A lone loop glycine sits among otherwise helical residues at the site where this nanobody meets its target, the flagellar protein FliT of Romboutsia lituseburensis DSM 797. All structures and binding outcomes here are computed estimates, and none has been measured.

Target sequence: MNNCELYKSISVDILNLLESDNLEALEDLMSKREKILKEEEHNKEFKKTLINEGILDIDLNIKDLLSKNIEKVKEEIREHKLSQKASSSYINIVNQKINIFNTKV

Starting nanobody: QVQLQESGGGLVQAGGSLRLSCAASGSTVRIYVMGWYRQAPGKEREFVAGILSKRLINYADSVKGRFTISRDNDTVYLQMNSLKPEDTAVYYCAADSSSFTYPEESFDYWGQGTQVTVSS

In silico complex, binder last:
């Protein structure tokens, strides 16, 4: 399985986890996706191929679901005084992964 | 190598409902998108609905609000309500393991089709 196929498969796994509110494996999957991006960081055809195959719509939905989950967790802290440590870990994952396709830096 | 088997077609009166099912088997690759196309006699095959996930669903304009697509792993469903005579067609299940794009992309795999006939 090449890195484009692997990146697509992992991205769909992330989307499915978020749609089912299952965050347990999320950090591991996000890290695997980031590793692929680093391996291909100088390969302009890699990102071009993924965009042509529709990855941007997947990534947009992942970002939207992460943002909504952050708001839900923040609201639960305010109302129920949940642990700050758990909230921080989730927010760090979102901030790190939302920036994956920031290509003009 | 992926085989798609449709079921649930038949004859129904206008205003009625049908539910189509399609199961994929024999797959050694991940199926990203599943969907439905239809072809009426003398017409080109047209997109009906496609699903990747609960958030990524597309419908043709002609069926929005009447048809609902859903998916459980490699089984896709099409709930067809408020059926009209112009919905009469052979309905094909389709699956794609190459990209996330539809309806204008070539799907990798196609079912045999199931006839839906809506009488007035």
């Amino acid at each position: 399985m090449n890195n484009c196929e692997l990146y697509k498969s992992i991205s769909v796994d992330i989307l499915n986890l978020l749609e089912s509110d299952n965050l347990e494996a999320l950090e591991d999957l996000m890290s695997k996706r980031e590793k692929i991006l680093k391996e291909e960081e100088h390969n302009k055809e890699f990102k071009k191929t993924l965009i042509n195959e529709g990855i941007l719509d997947i990534d947009l939905n992942i970002k939207d679901l992460l943002s909504k989950n952050i708001e839900k967790v923040k609201e639960e802290i305010r109302e129920h005084k949940l642990s700050q440590k758990a909230s921080s870990s989730y927010i760090n994952i979102v901030n790190q992964k939302i920036n994956i396709f920031n290509t003009k830096v | 190598q992926v085989q798609l088997q449709e079921s649930g077609g038949g004859l129904v009166q206008a205003g009625g409902s049908l539910r189509l099912s399609c199961a994929a088997s024999g797959s050694t690759v991940r199926i990203y998108v599943m969907g439905w196309y239809r072809q009426a006699p003398g017409k080109e095959r047209e997109f009906v609905a496609g699903i990747l996930s609960k958030r990524l669903i597309n419908y043709a304009d002609s069926v929005k609000g009447r048809f609902t697509i859903s998916r459980d792993n490699d089984t896709v469903y099409l709930q067809m309500n408020s059926l009209k005579p112009e919905d009469t067609a052979v309905y094909y299940c389709a699956a794609d393991s190459s990209s996330f794009t539809y309806p204008e992309e070539s799907f990798d795999y196609w079912g045999q089709g199931t006839q839906v006939t809506v009488s007035s």

In the starting model, the binder's CDR1 lies along a target helix, with R30 forming a salt bridge to target D13 and Y32 resting against target K8, S9 and V12. CDR2 hydrogen-bonds to target E19 and reaches L15, I58 and N61. CDR3 places F100 against that glycine, target G54.

What happens with Y32N/K54R? Besides resting on the helix, binder Y32 hydrogen-bonds to the backbone of target E5 and S9, while binder K54 bonds to target E19 through its own backbone. The variant ranks far lower than the starting design and is set aside. It cannot be placed reliably on the target. Asparagine may be too small to replace the ring, though the arginine could share the blame.

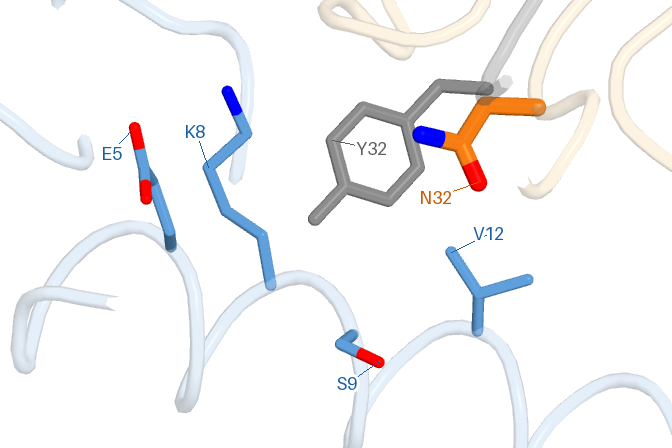
Y32N beside target E5, K8, S9 and V12, with the old side chain in gray, the new one in orange and target residues in blue. Here and below, any dashes link polar atoms that lie close in one sampled model; the text goes by what most predictions agree on, which may be fewer bonds.

How does L56V/T101R fare? In CDR2, L56 touches target N61, and in CDR3, T101 touches target E53. The pair is predicted to improve binding, and both changes are carried forward. V56 meets target L15 as well as N61, and R101 hydrogen-bonds to the backbone of target N52, although binder R55 loses its bond to N61. Either the added nonpolar contact or arginine's longer reach could account for the gain.

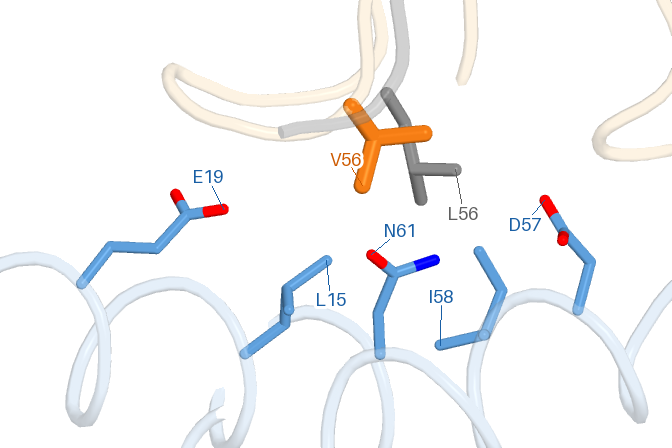
L56V with target L15, E19, I58 and N61.

What does L52Y/F100M do? Binder L52, in CDR2, contacts target I58. F100 lies among target K8, V12, G54, I55 and I58, and shares a backbone hydrogen bond with target E53. This variant scores far below the best design so far and is dropped. Its modelled placement is too uncertain to interpret, but tyrosine may crowd position 52, and flexible methionine may fill the ring's space poorly.

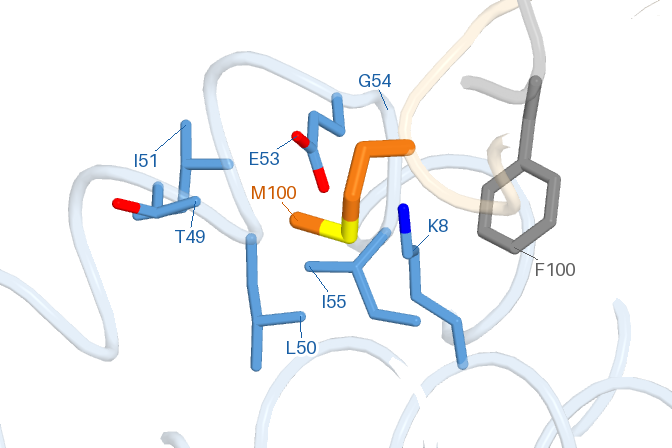
F100M, laid onto the earlier design's pose, near target K8, E53, G54 and I55.

And N58K/D96S? Neither N58 in CDR2 nor D96 in CDR3 keeps up any contact with the target. The variant ranks higher and becomes the best design so far. The new residues make no lasting contact either, but binder S99 now hydrogen-bonds to the backbone of target E53, and R101 settles against target E53 and G54. Direct contacts do not explain the gain. CDR3 may have shifted, or a more positive binder may suit this acidic site.

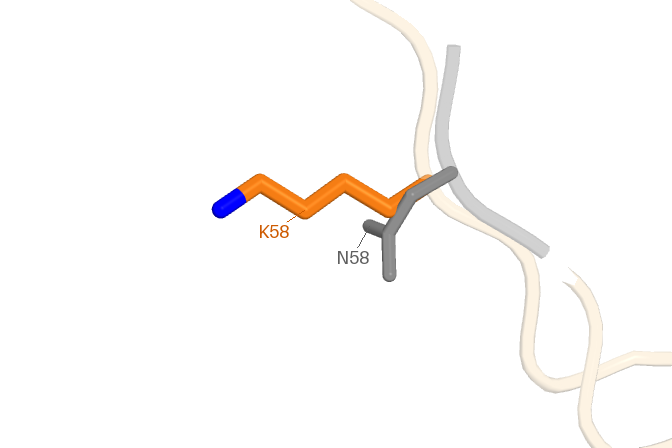
N58K, with no target residue close enough to be drawn.

Where does L52I/R55Q/S98H rank? L52 touches target I58. R55, in CDR2, rests on target E19 and bonds to it through the binder backbone, with its positive charge near target K68. The backbone of S98, in CDR3, bonds to target K8. The combination ranks better, and all three changes are kept. The new residues preserve the contacts with I58, E19 and K8, and binder R30 gains contact with target S9. Neutral glutamine plausibly relieves repulsion from K68, though its contribution is not isolated.

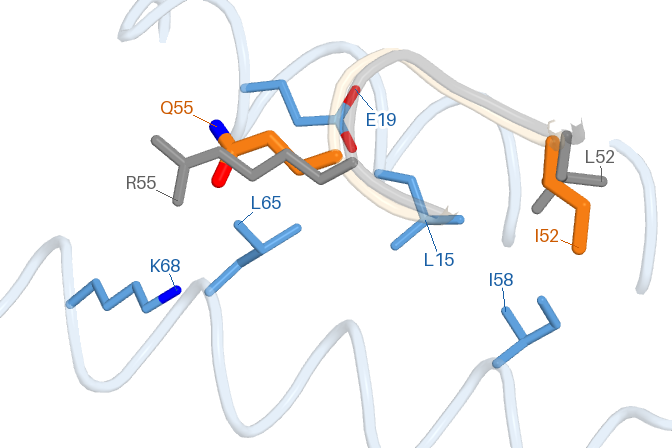
R55Q and L52I with target L15, E19, I58, L65 and K68.

What follows from S53K/Q55Y/H98K? S53, in CDR2, touches target L15 and hydrogen-bonds to target E19. Q55 also engages E19, and the backbone of H98 bonds to target K8. Together the changes are predicted to be strongly deleterious, and none is kept. No dependable complex emerges. Lysine may be too long for serine's place, or unwelcome at position 98 beside the positive K8, and the bulky tyrosine may also contribute.

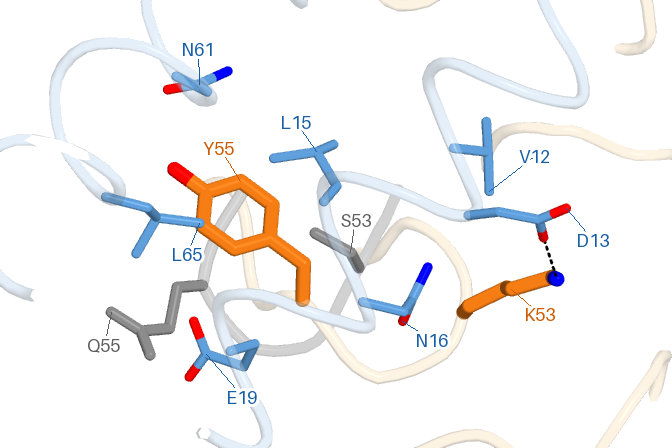
Q55Y and S53K with target L15, N16, E19, N61 and L65.

How does I52F/H98R compare? Binder I52 rests against target I58, and H98 has its backbone bond to target K8. The variant ranks far worse and is discarded. R98 retains that bond and F52 reaches target V12, L15 and I58, yet neighbouring binder residues give ground: R30 fits less closely against S9, Y32 loses its bond to the E5 backbone, and S53 leaves L15. The ring may wedge them away, while arginine may be repelled by K8.

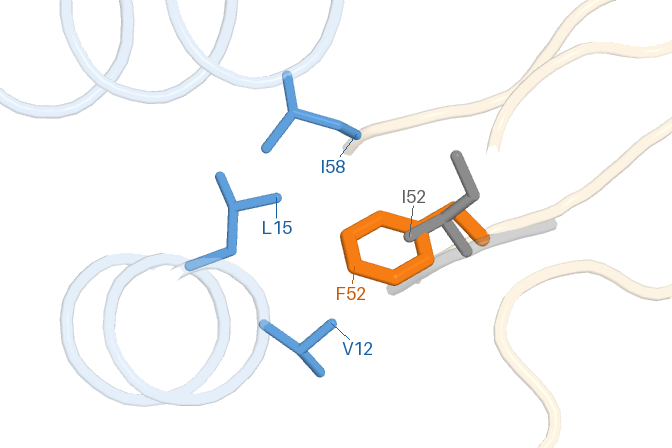
I52F with target V12, L15 and I58.

What about Y32E/R101Y? At this stage Y32 hydrogen-bonds to target E5 and covers target K8 and V12, while R101 lies against target E53 and G54. The pair scores far below the best design so far, which stays in place. There is no trustworthy binding geometry to inspect. Glutamate would remove the ring and bring negative charge toward E5, and tyrosine would remove positive charge near E53, so both could be costly.

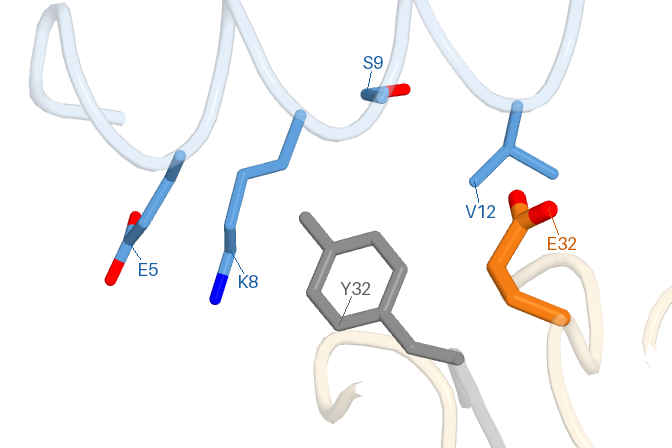
Y32E with target E5, K8, S9 and V12.

What is the effect of S53T/F100I? S53 contacts target L15 and E19, and F100 spans the patch from target K8 and V12 to I55 and I58. The variant ranks lower and is not adopted. T53 keeps serine's contacts, and I100 keeps the ring's except for V12. Binder I52 moves from target I58 to V12, and R101 loses touch with target E53. Isoleucine, branched close to the backbone, may fit this patch less well than phenylalanine.

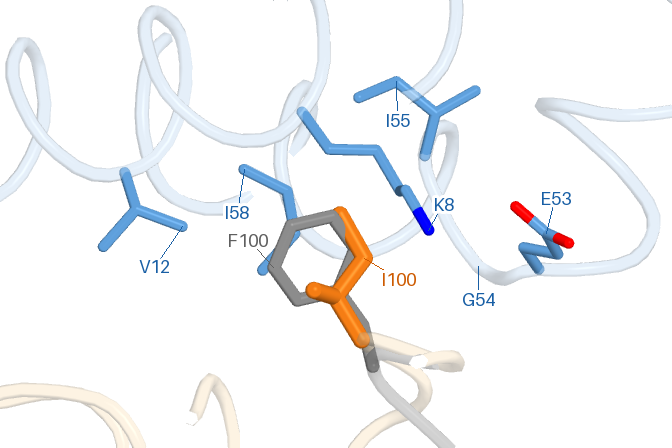
F100I with target K8, V12, G54, I55 and I58.

How does the design respond to Y32H/F100A? Both original rings touch target K8 and V12, with Y32 also bonding to target E5 and F100 extending to G54, I55 and I58. These changes are predicted to impair binding severely and are rejected. The model finds no convincing way to seat the nanobody. Alanine probably leaves the hydrophobic patch uncovered, and the smaller, more polar histidine may substitute poorly for tyrosine.

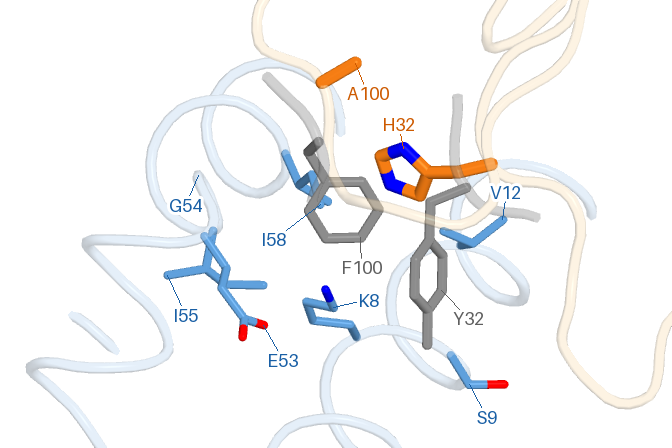
F100A and Y32H with target K8, S9, V12, G54, I55 and I58.

Where does S53A/F100D land? S53 supplies a hydrogen bond to target E19 and touches L15, while F100 covers the largely nonpolar surface around target I55. It ranks far lower, leaving the best design so far unchanged, and its position on the target is unresolved. Burying aspartate's charge there, close to target E53, is likely to be expensive. Alanine also lacks the hydroxyl with which to bond to E19.

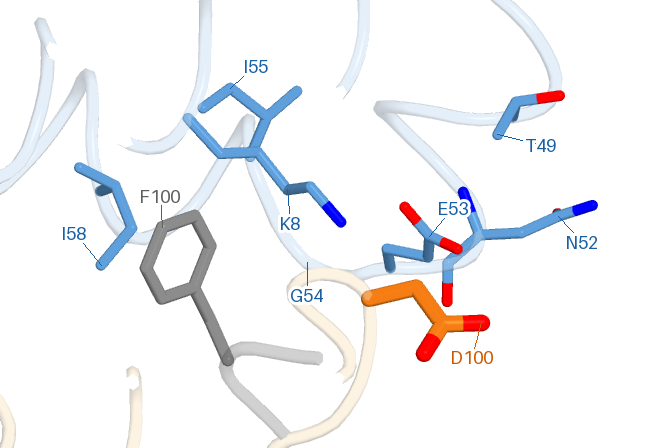
F100D, laid onto the earlier design's pose, near target K8, E53, G54, I55 and I58.

What comes of F100I/R101K? These CDR3 neighbours both meet target E53 and G54, and F100 also reaches K8, V12, I55 and I58. The variant ranks worse and is left behind. K101 holds arginine's contacts and adds a hydrogen bond to the backbone of target N52. I100 again misses V12, binder I52 again shifts from I58 to V12, and S53 loses target L15. The repeated pattern casts suspicion on isoleucine at position 100, although it is never tested alone.

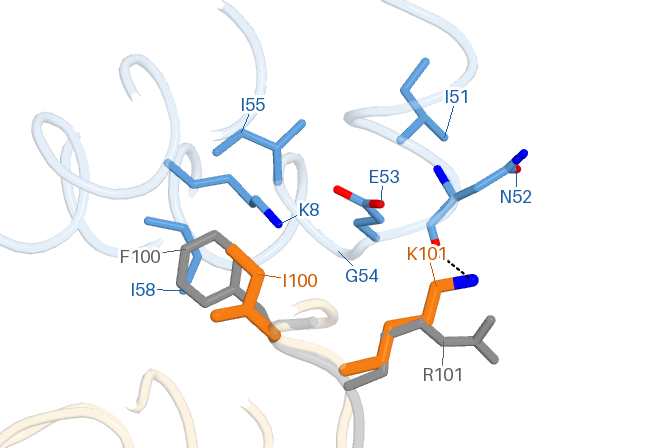
F100I and R101K with target K8, N52, E53, G54, I55 and I58.

How does I52L/S99N score? I52 touches target I58, and S99, in CDR3, hydrogen-bonds to the backbone of target E53. It scores below the best design so far, so I52 and S99 stay. L52 reaches target L15 as well as I58, while N99 touches E53 without the hydrogen bond. At target S9, binder Y32 gains a bond to the backbone and R30 loses some contact. The missing bond at position 99 may matter, as may the return to leucine.

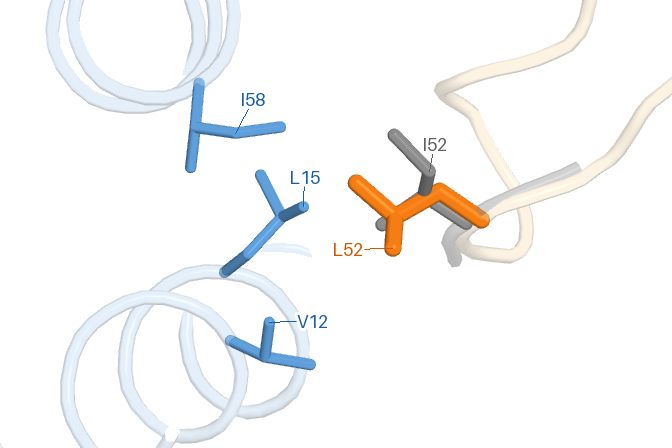
I52L with target V12, L15 and I58.

What does S53T/F100L bring? Once more, S53 starts beside target L15 and E19, and F100 against target K8, V12, G54, I55 and I58. The pair is predicted to be about neutral and is not carried forward. T53 preserves serine's contacts and L100 gives up V12. Binder I52 trades I58 for V12, and S99 loses its bond to target E53. Since S53T/F100I differs only at position 100, leucine appears to suit that spot better than isoleucine. Both touch the same target residues, so the reason may lie in their shapes.

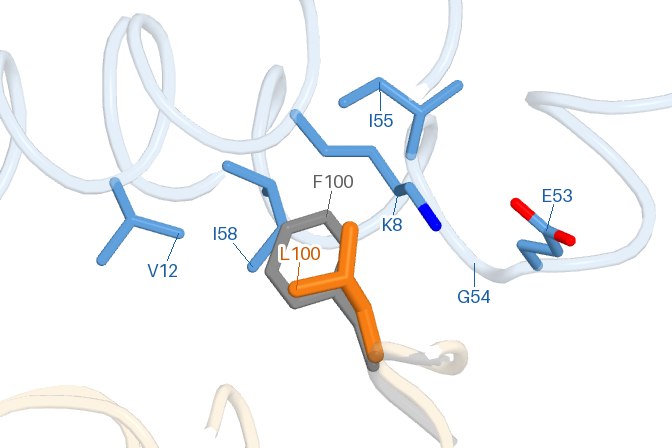
F100L with target K8, V12, G54, I55 and I58.

What happens with V56L/R101S? V56 sits against target L15 and N61, and R101 against target E53 and G54. The variant ranks lower, and neither change is retained. L56 keeps valine's partners, but S101 only grazes E53, and binder S53 slips off L15. Serine probably lacks the length and charge that suit this acidic edge, and the larger leucine may disturb CDR2.

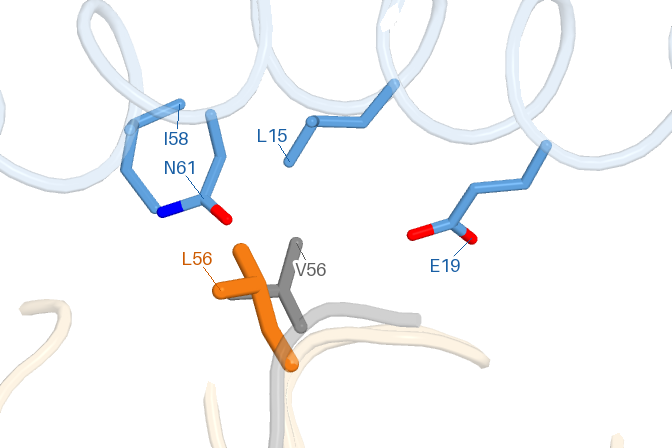
V56L with target L15, E19, I58 and N61.

How does S53P/V56I turn out? Both original CDR2 residues touch target L15, with S53 also bonding to target E19 and V56 meeting target N61. The variant ranks far worse and is dropped, with no reliable arrangement of the two proteins. Proline removes the hydroxyl and constrains the backbone, which could distort the loop facing E19. A cost from isoleucine cannot be excluded.

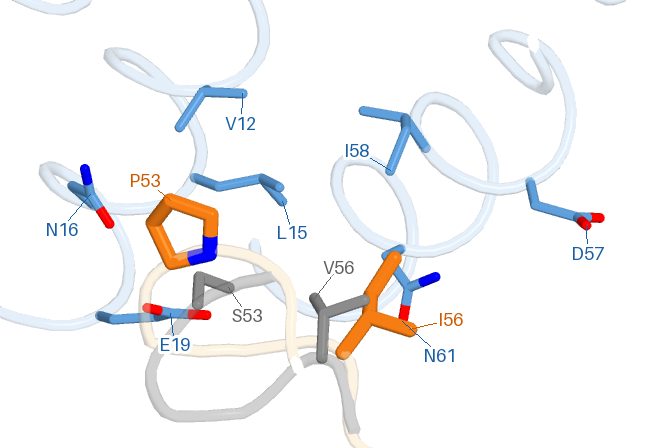
V56I and S53P, laid onto the earlier design's pose, near target L15, N16, E19, I58 and N61.

The best design overall carries L52I/R55Q/L56V/N58K/D96S/S98H/T101R. It ranks far higher than the starting nanobody, and its interface is predicted with confidence.

Final sequence: QVQLQESGGGLVQAGGSLRLSCAASGSTVRIYVMGWYRQAPGKEREFVAGIISKQVIKYADSVKGRFTISRDNDTVYLQMNSLKPEDTAVYYCAASSHSFRYPEESFDYWGQGTQVTVSS

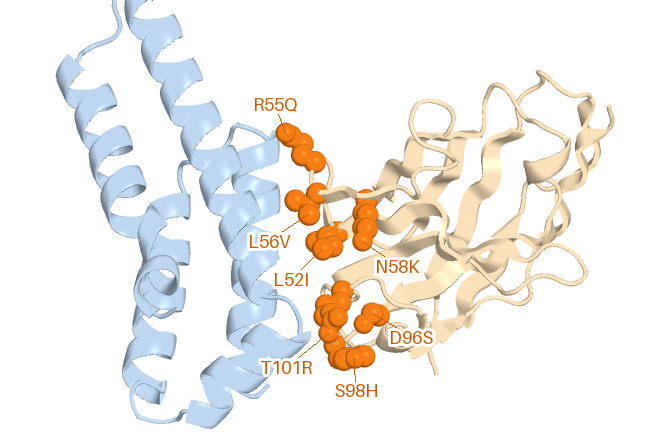
The whole final complex, with the target in pale blue, the binder in pale orange and side chains that differ from the start as orange spheres.

Against this target, the predictions favor a binder that covers the nonpolar surface around V12, L15, I55 and I58 and makes polar contacts at its rim. Binder position 100 suits a large hydrophobic side chain, phenylalanine or possibly leucine. In CDR1, the favored designs keep Y32 over target K8 and V12, and R30, which is never varied, paired with target D13. CDR2 does best with compact side chains: isoleucine at 52, valine at 56, and serine or threonine at 53 to bond with target E19. The backbone at binder positions 54 and 55 also holds E19, and neutral Q55 avoids a like charge near target K68. In CDR3, S99 and a long, positive R101 suit the edge around target E53 and G54, while binder K58 and S96 appear to help indirectly as a pair.

The predictions disfavor variants with aromatic rings at binder position 52, lysine or arginine at 98, lysine, alanine or proline at 53, or small or acidic residues in place of Y32 and F100. Because every variant combines changes, these preferences for single positions remain inferences.